Side-chain replacements in a minibinder for UPF0102 protein DFR27_1270

The binder covers a largely nonpolar helix face near the N-terminus of UPF0102 protein DFR27_1270 from Umboniibacter, along with a neighboring strand and nearby loops. All effects on binding described here, like the structures behind them, are computed rather than measured.

Target sequence: MAKNSVALGAAYEALVVRYLIANGLAIIATNYRCRFGEIDIIASSPDSLIFIEVKYRTANTFGLPEDYLTAAKQRKLIKAAHHFLCENREYQNQPLRFDVIANKNSEIIWIKNAIDCESSWI

Starting binder sequence: MTEAEEIVEELKNISDEEAKEIMKSLKKIQKKAKKIIKYSKNQKIKNIALNILGIIVFVMLYLLKKLGIELTIEETIEYLLE

Predicted complex (target, then binder):
């Protein structure tokens, strides 16, 4: 259970970072924390700023984004991302998106736009 | 092809003994990469170490599978952290 949770998270995060870099993304921050929550990976592409939740243990690999993120987690991610943008104004005018990266049988599953980024971001 | 996939391709035909020796060497490098990740204050250095660790874990997953050990990622990481 939890004894190796931190170590498991770190190793799987490394697999994900490798994967993202191999896919042309620049890693801006890992394990970003603020008073509203934490974001596992913040990355950029030429087109967008991407906030990434890493799920190394999944019971359901076919589901909708909600199957990977509870509504409470989604709200925390959105608040943490907003806080990041307040502290890092150079990214405020980029398109944003929230992705989930999950694991199935040693394969990475990249779920793009896992949170509907409603205009509540205004 | 990623570097990790190219490395795995080069390892397709190695013996079980060679696979075990490579695993041993990768475990040593993994430990050093983990220290860099834990203690570095420079995000660029941290990103390099994370990429290296990711490649190592990817290759180790392949080698365990080649040796007939079918584990989940969680079980494999627990095995490697020993």
């Amino acid at each position: 259970m939890a004894k190796n949770s931190v170590a498991l998270g770190a190793a799987y995060e490394a697999l994900v970072v490798r994967y993202l870099i191999a896919n042309g993304l620049a890693i801006i921050a890992t394990n970003y924390r603020c008073r509203f929550g934490e974001i596992d990976i913040i990355a950029s592409s030429p087109d967008s700023l991407i906030f990434i939740e890493v799920k190394y243990r999944t019971a359901n690999t076919f589901g909708l984004p909600e199957d990977y993120l509870t509504a409470a987690k989604q709200r925390k991610l959105i608040k943490a991302a907003h806080h990041f943008l307040c502290e890092n104004r150079e990214y405020q005018n980029q398109p944003l998106r929230f992705d989930v990266i999950a694991n199935k049988n040693s394969e990475i599953i990249w779920i793009k736009n896992a949170i509907d980024c409603e205009s509540s971001w205004i | 092809m990623t570097e990790a996939e190219e490395i795995v391709e080069e390892l397709k035909n190695i013996s079980d003994e060679e696979a075990k020796e490579i695993m041993k060497s990768l475990k040593k490098i993994q430990k050093k990469a983990k220290k860099i990740i834990k203690y570095s204050k420079n995000q660029k250095i941290k990103n390099i170490a994370l990429n290296i660790l990711g490649i190592i874990v990817f290759v180790m997953l392949y080698l365990l599978k080649k040796l007939g050990i079918e584990l989940t990622i969680e079980e494999t990481i627990e095995y490697l952290l020993e």

The 82-residue binder initially meets the target mainly through its third and fourth helices. Each design is compared with the parent sequence, meaning the best one so far. Residues belong to the binder unless identified as the target's.

Q: What happens with T2→S in the N-terminal loop and L50→Y in helix 3?

A: The design is predicted to bind far more weakly. In the parent sequence, T2 rests on target A22, and L50 lies against target A14, V17 and T30. No reliable complex emerges for the variant, so its contacts are unknown and neither replacement can be singled out.

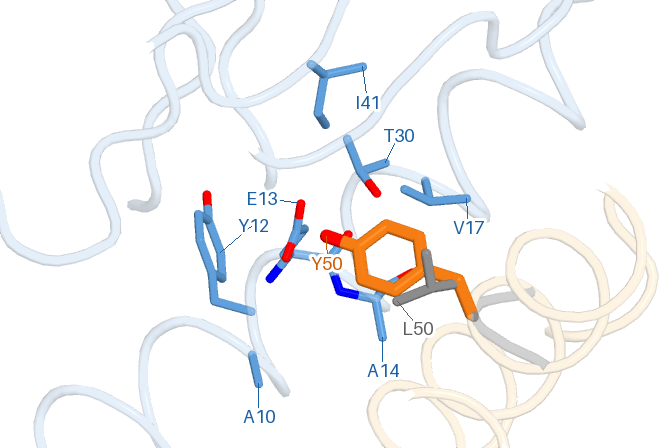
L50→Y is overlaid on the parent's pose near target A14, V17 and T30, with the old side chain gray, the new one orange and target residues blue. Each close-up shows one of several predicted models, with close polar atoms joined by dashes; only those that persist from model to model count as bonds in the text.

Q: How does L50→Y fare alongside its neighbor N51→Q?

A: This pair is predicted to be strongly deleterious. N51 originally touches target I21, and both replacements enlarge side chains facing the target helix. Crowding is possible, but the binding arrangement is too uncertain to show it.

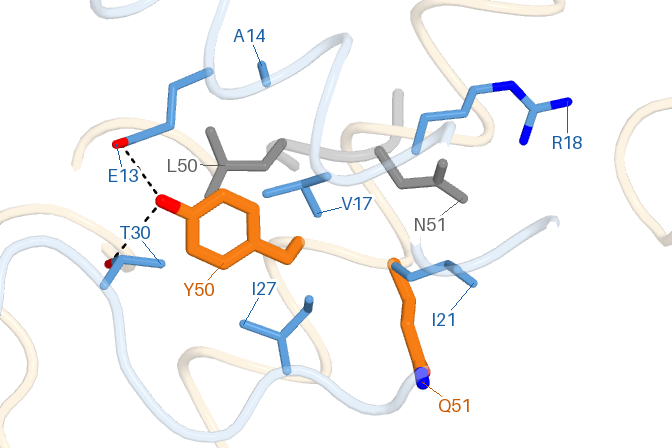
L50→Y and N51→Q are shown with target A14, V17, I21 and T30.

Q: What follows from F58→I in helix 3 and I77→L in helix 4?

A: The design underperforms badly in silico. F58 lies against target R18 in the parent sequence, and I77 against target L8 and A11. Both replacements stay hydrophobic while changing shape, yet the binder can no longer be placed with confidence, suggesting that hydrophobicity alone is not enough.

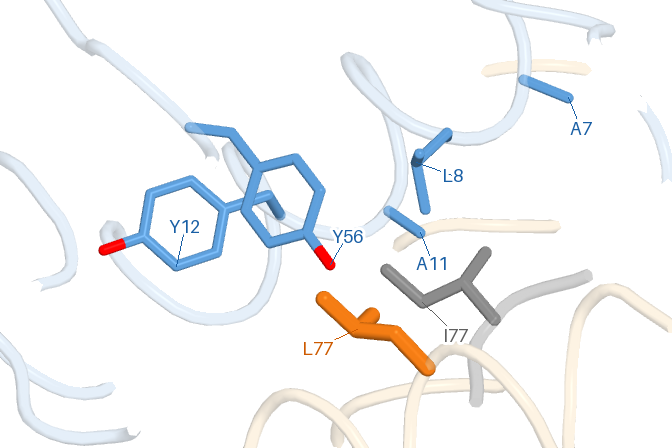
I77→L is shown beside target L8, A11 and Y12.

Q: What is the effect of T2→I with N51→T and L53→Q in helix 3?

A: Predicted binding is much weaker. The original residues touch target A22, I21 and A14, respectively. Glutamine may be a poor substitute for leucine against an alanine's methyl group, but there is no dependable model of the complex to check this.

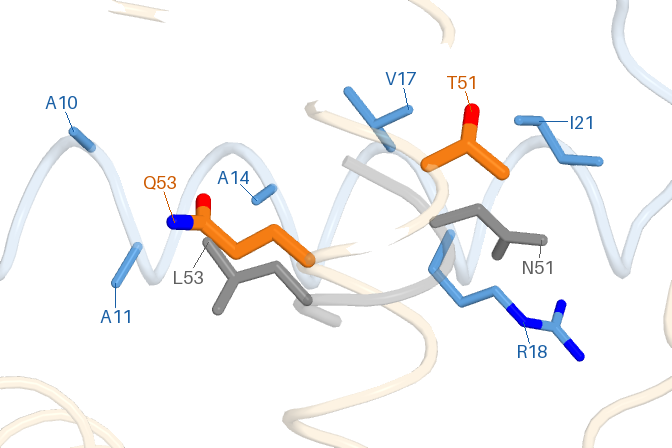
N51→T and L53→Q appear with target A14, V17 and I21.

Q: How do Q43→I and N47→F in helix 3 combine with E74→W in helix 4?

A: Together they are predicted to be highly deleterious. In the parent sequence, Q43 hydrogen-bonds to target T30, N47 bonds to the backbone of target I27, and E74 forms a salt bridge with target R57. The hydrophobic replacements cannot reproduce these polar links, which may be why no clear binding mode is found.

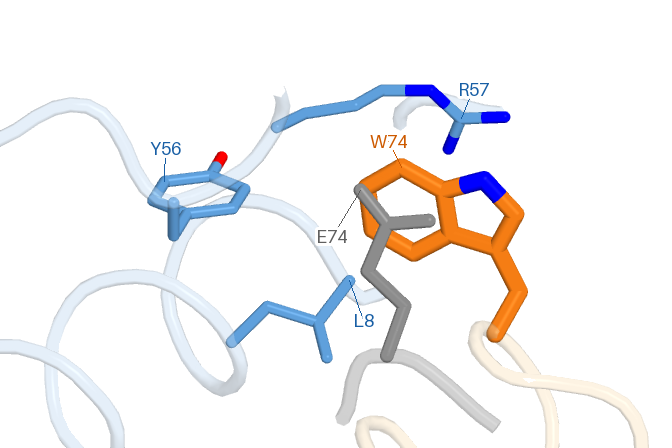
E74→W is overlaid on the parent's pose near target L8, Y56 and R57.

Q: What about N51→E with L81→F, near the end of helix 4?

A: The design is predicted to bind much more weakly. It adds a charge where N51 meets target I21, and a bulky ring where L81 meets target A7. The variant's placement is unresolved, so either or both could be responsible.

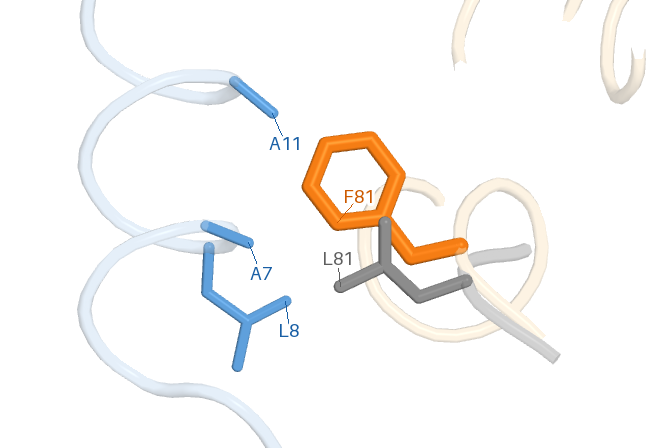
L81→F is shown with target A7, L8 and A11.

Q: What comes of K46→H in helix 3, together with E74→N and L81→Q?

A: In silico, it underperforms by a wide margin. K46 only grazes target T30 in the parent sequence. Losing the charge that pairs with target R57, or turning polar beside target A7, seems a likelier cost, though no trustworthy complex is available to confirm it.

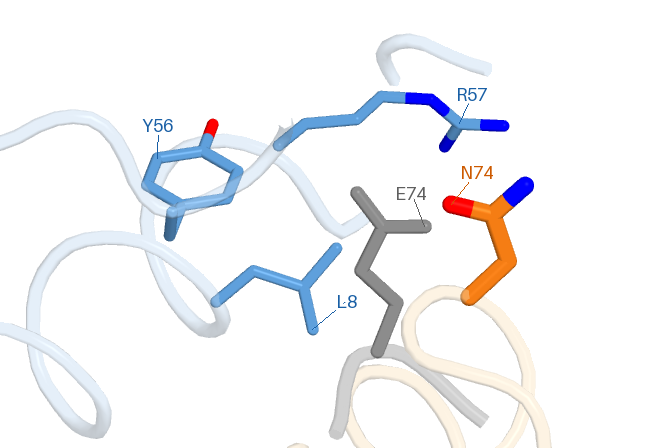
E74→N is superimposed on the parent's pose beside target L8, Y56 and R57.

Q: How does the binder respond to L50→K and I77→Q?

A: The predicted effect is strongly deleterious. L50 covers target A14, V17 and T30, while I77 covers target L8 and A11. Burying charged or polar groups on these mostly nonpolar patches would strip them of water with little compensation, a plausible reason why the variant has no well-defined bound position.

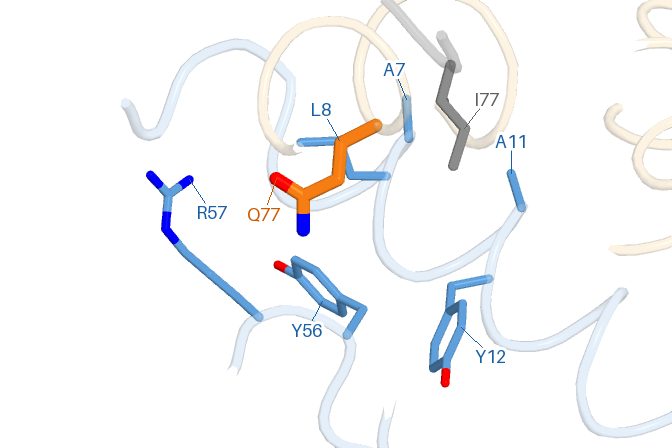
I77→Q is overlaid on the parent's pose near target L8, A11 and Y12.

Q: What do Q43→L and, in helix 4, I73→R produce?

A: Far weaker binding is predicted. Leucine cannot keep the side-chain hydrogen bond from Q43 to target T30. Arginine puts a long, charged side chain where I73 sits against target Y12 and S106. Either could matter, but the new contacts cannot be modelled reliably.

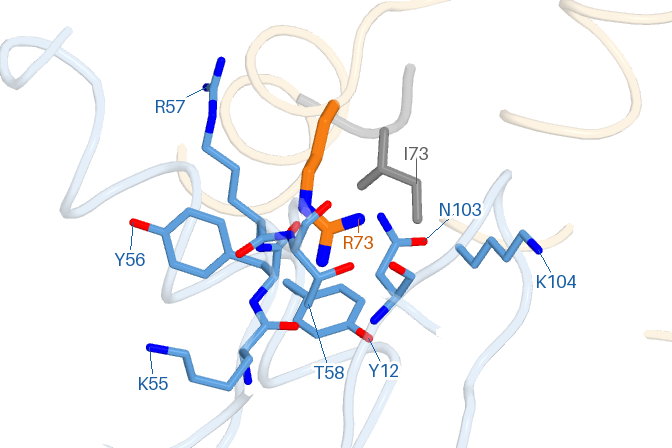
I73→R is superimposed on the parent's pose near target Y12, Y56 and R57.

Q: What happens when L50→Y is paired with I55→T in helix 3?

A: The design is predicted to bind more tightly and becomes the parent sequence. Y50 keeps leucine's contacts with target A14, V17 and T30, and adds packing and a hydrogen bond to target E13. T55 only brushes target R18, where I55 rested. Elsewhere, the backbones of L71 and I73 bond to target S106, and target L8 gains contact with L81 while losing it with E74.

Since Y50 also appears in two designs that underperform, its value seems to depend on context. A smaller residue at position 55 may let the helix settle so that the ring fits.

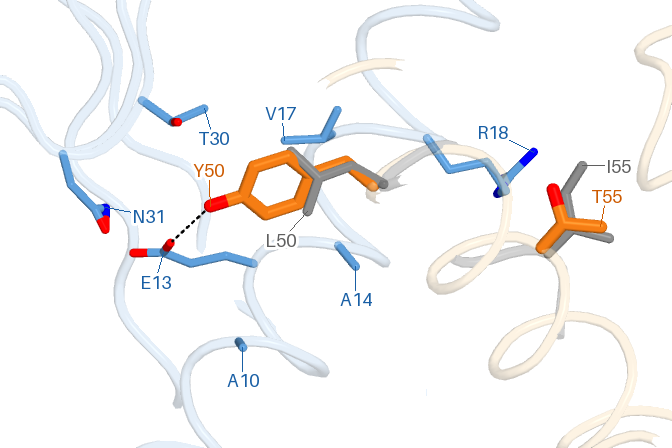
L50→Y and I55→T are shown with target E13, A14, V17, R18 and T30.

Q: On this new parent sequence, what do N51→Q and T76→I in helix 4 do?

A: They are predicted to be highly deleterious. N51 touches target I21, whereas T76 has no persistent target contact. The variant gives no credible complex to explain the result. Both designs containing Q51 fare poorly, but neither tests it alone.

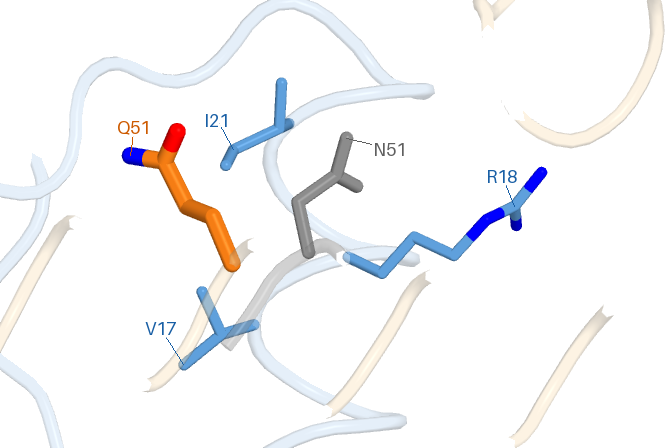
N51→Q appears beside target V17, R18 and I21.

Q: What is the result of K34→M in helix 2 with V57→Y in helix 3?

A: The design greatly underperforms in silico. K34 skims target A7, and M34 makes similarly light contact with target A7, A10 and A11. Y57 keeps valine's contact with target L15 and adds target A11, while F58 also reaches target L15. However, T2 leaves target A22, A4 leaves target R18, and the L71 backbone loses its bond to target S106. These mixed changes do not clearly explain so large a decline.

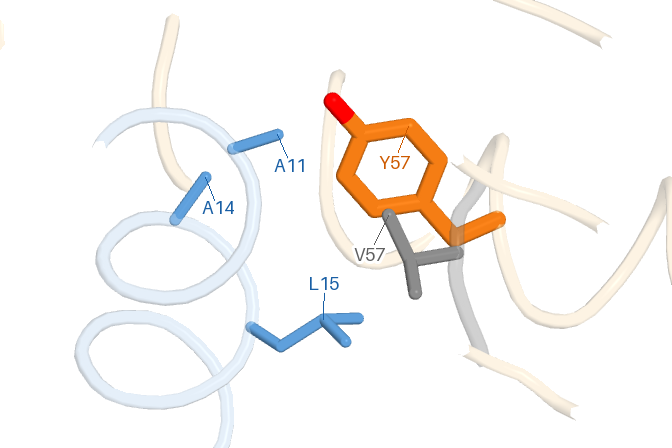
V57→Y is shown with target A11, A14 and L15.

Q: How does Q30→Y in helix 2 fare with V57→Y and I77→L?

A: The combination is predicted to be beneficial, and all three replacements are carried forward. Y30 lightly touches target A11, whereas Q30 had no lasting contact. Y57 stays on target L15, and L77 on target L8, A11 and Y12, like the residues they replace.

The Y50 hydrogen bond moves from target E13 to target T30, and both T55 and the N51 backbone now bond to target R18. T2 and A4 again lose their contacts, so those appear dispensable. The gain may reflect better seating of helix 3, but no single replacement can take the credit.

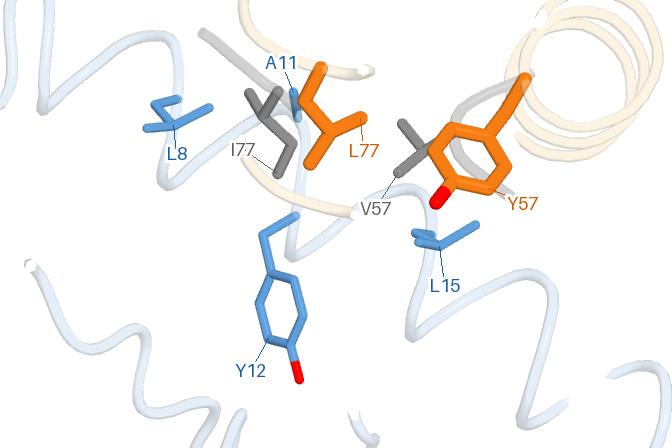
I77→L and V57→Y appear with target L8, A11, Y12 and L15.

Q: What follows from V8→I in helix 1 together with K34→M?

A: This design outperforms the parent sequence in silico and takes its place. Position 8 has no steady target contact before or after. M34 settles against target A10 and A11, where lysine only skimmed target A7, and Y30 now sits firmly on target A11. Flexible, nonpolar methionine plausibly suits these alanines, although its poor showing with V57→Y alone suggests that it needs suitable surroundings. I8 may also contribute indirectly.

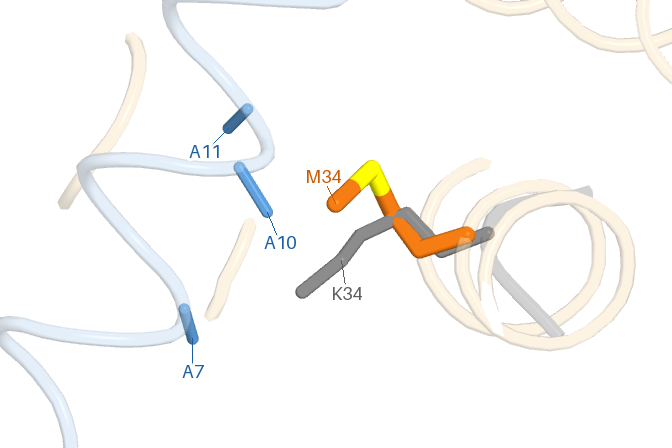
K34→M is shown beside target A7, A10 and A11.

Q: What is the effect of N47→P and E74→Y?

A: Binding is predicted to be far weaker. P47 loses the hydrogen bond to the backbone of target I27, and proline can also distort a helix. Nearby, Q43 loses its packing against target I28 and A29 and its bond to the backbone of target T30. Y74 touches target Y56 and R57 but gives up the salt bridge and the contact with target L8. A new contact between I73 and target E107 apparently does not compensate.

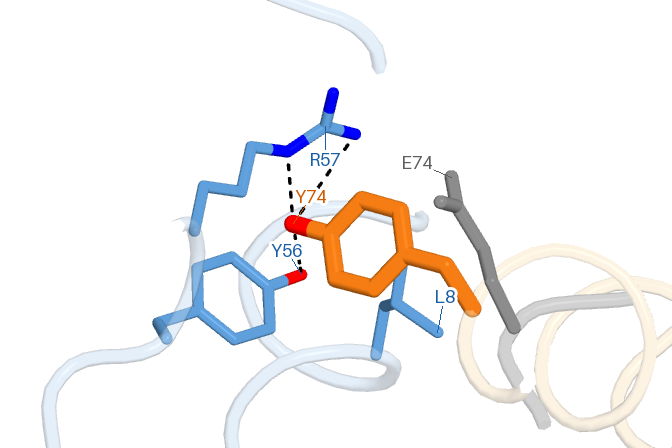
E74→Y is shown with target L8, Y56 and R57.

Q: How does N51→E combine with E78→Q and L81→M in helix 4?

A: The set is predicted to be roughly neutral and is not kept. E51 trades a backbone hydrogen bond to target R18 for a salt bridge, and also touches target I21. Q78 stays on target L8, while M81 shifts from target A7 and L8 to target A11. T72 and the I73 backbone gain contacts with target S106, but F58 leaves target L15 and L77 leaves target L8. The gains and losses may cancel.

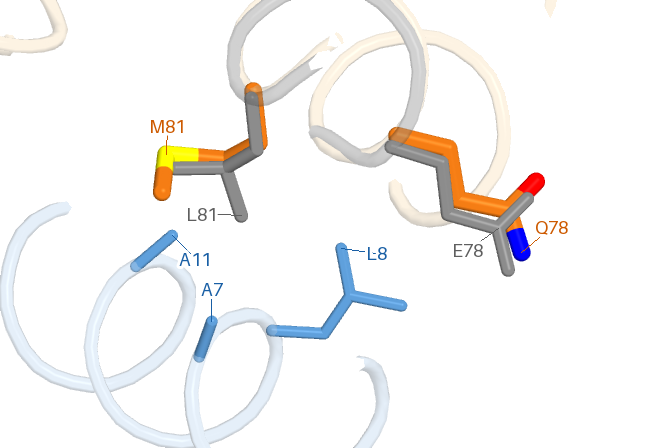
L81→M and E78→Q appear with target A7, L8 and A11.

Q: What happens with N47→S and Y50→W?

A: The pair is predicted to be strongly deleterious. Serine may be too short to reach the backbone of target I27. Tryptophan lacks the hydroxyl of Y50, which bonds to target T30, and may fit poorly over target A14 and V17. Both ideas are tentative because the variant has no reliable bound structure.

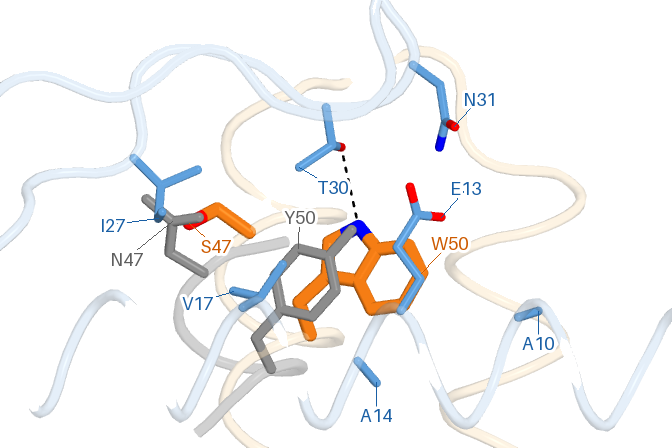
Y50→W and N47→S are shown with target A14, V17, I27 and T30.

The best design overall carries V8→I, Q30→Y, K34→M, L50→Y, I55→T, V57→Y and I77→L. Its interface is modelled with confidence, and it is predicted to bind far more tightly than the starting binder.

Final binder sequence: MTEAEEIIEELKNISDEEAKEIMKSLKKIYKKAMKIIKYSKNQKIKNIAYNILGTIYFVMLYLLKKLGIELTIEETLEYLLE

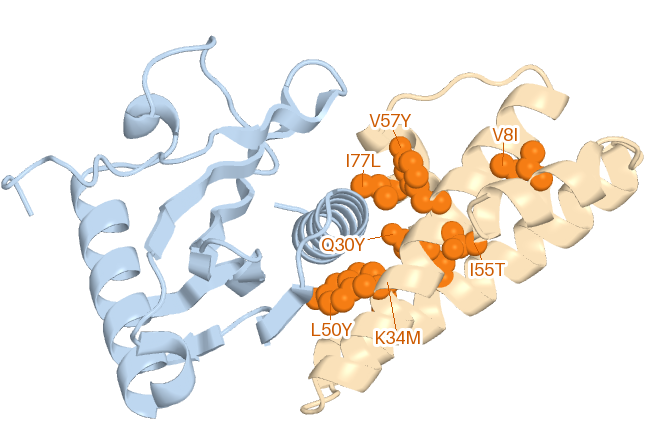
The whole final complex is shown with the target pale blue, the binder pale orange and side chains that differ from the start as orange spheres.

Against this target, the predictions favor nonpolar and aromatic cover along its helix. Y30 and M34 cover the patch at target A10 and A11, Y57 and F58 meet target L15, and I73, L77 and L81 span target Y12, L8 and A7. At position 50 they favor tyrosine when accompanied by T55, with its ring over target A14 and V17 and a hydrogen bond to target T30.

Around that core, they favor polar partners: Q43, K46 and N47 bonding to the target strand at I27 and T30, T55 and the N51 backbone bonding to target R18, and an acidic residue at position 74 paired with target R57. They disfavor designs that remove the strand bonds or that salt bridge, put proline in helix 3, or place charged or amide side chains at positions 50, 53, 73, 77 or 81. Because every replacement is tested alongside others, these preferences apply most securely to the combinations described.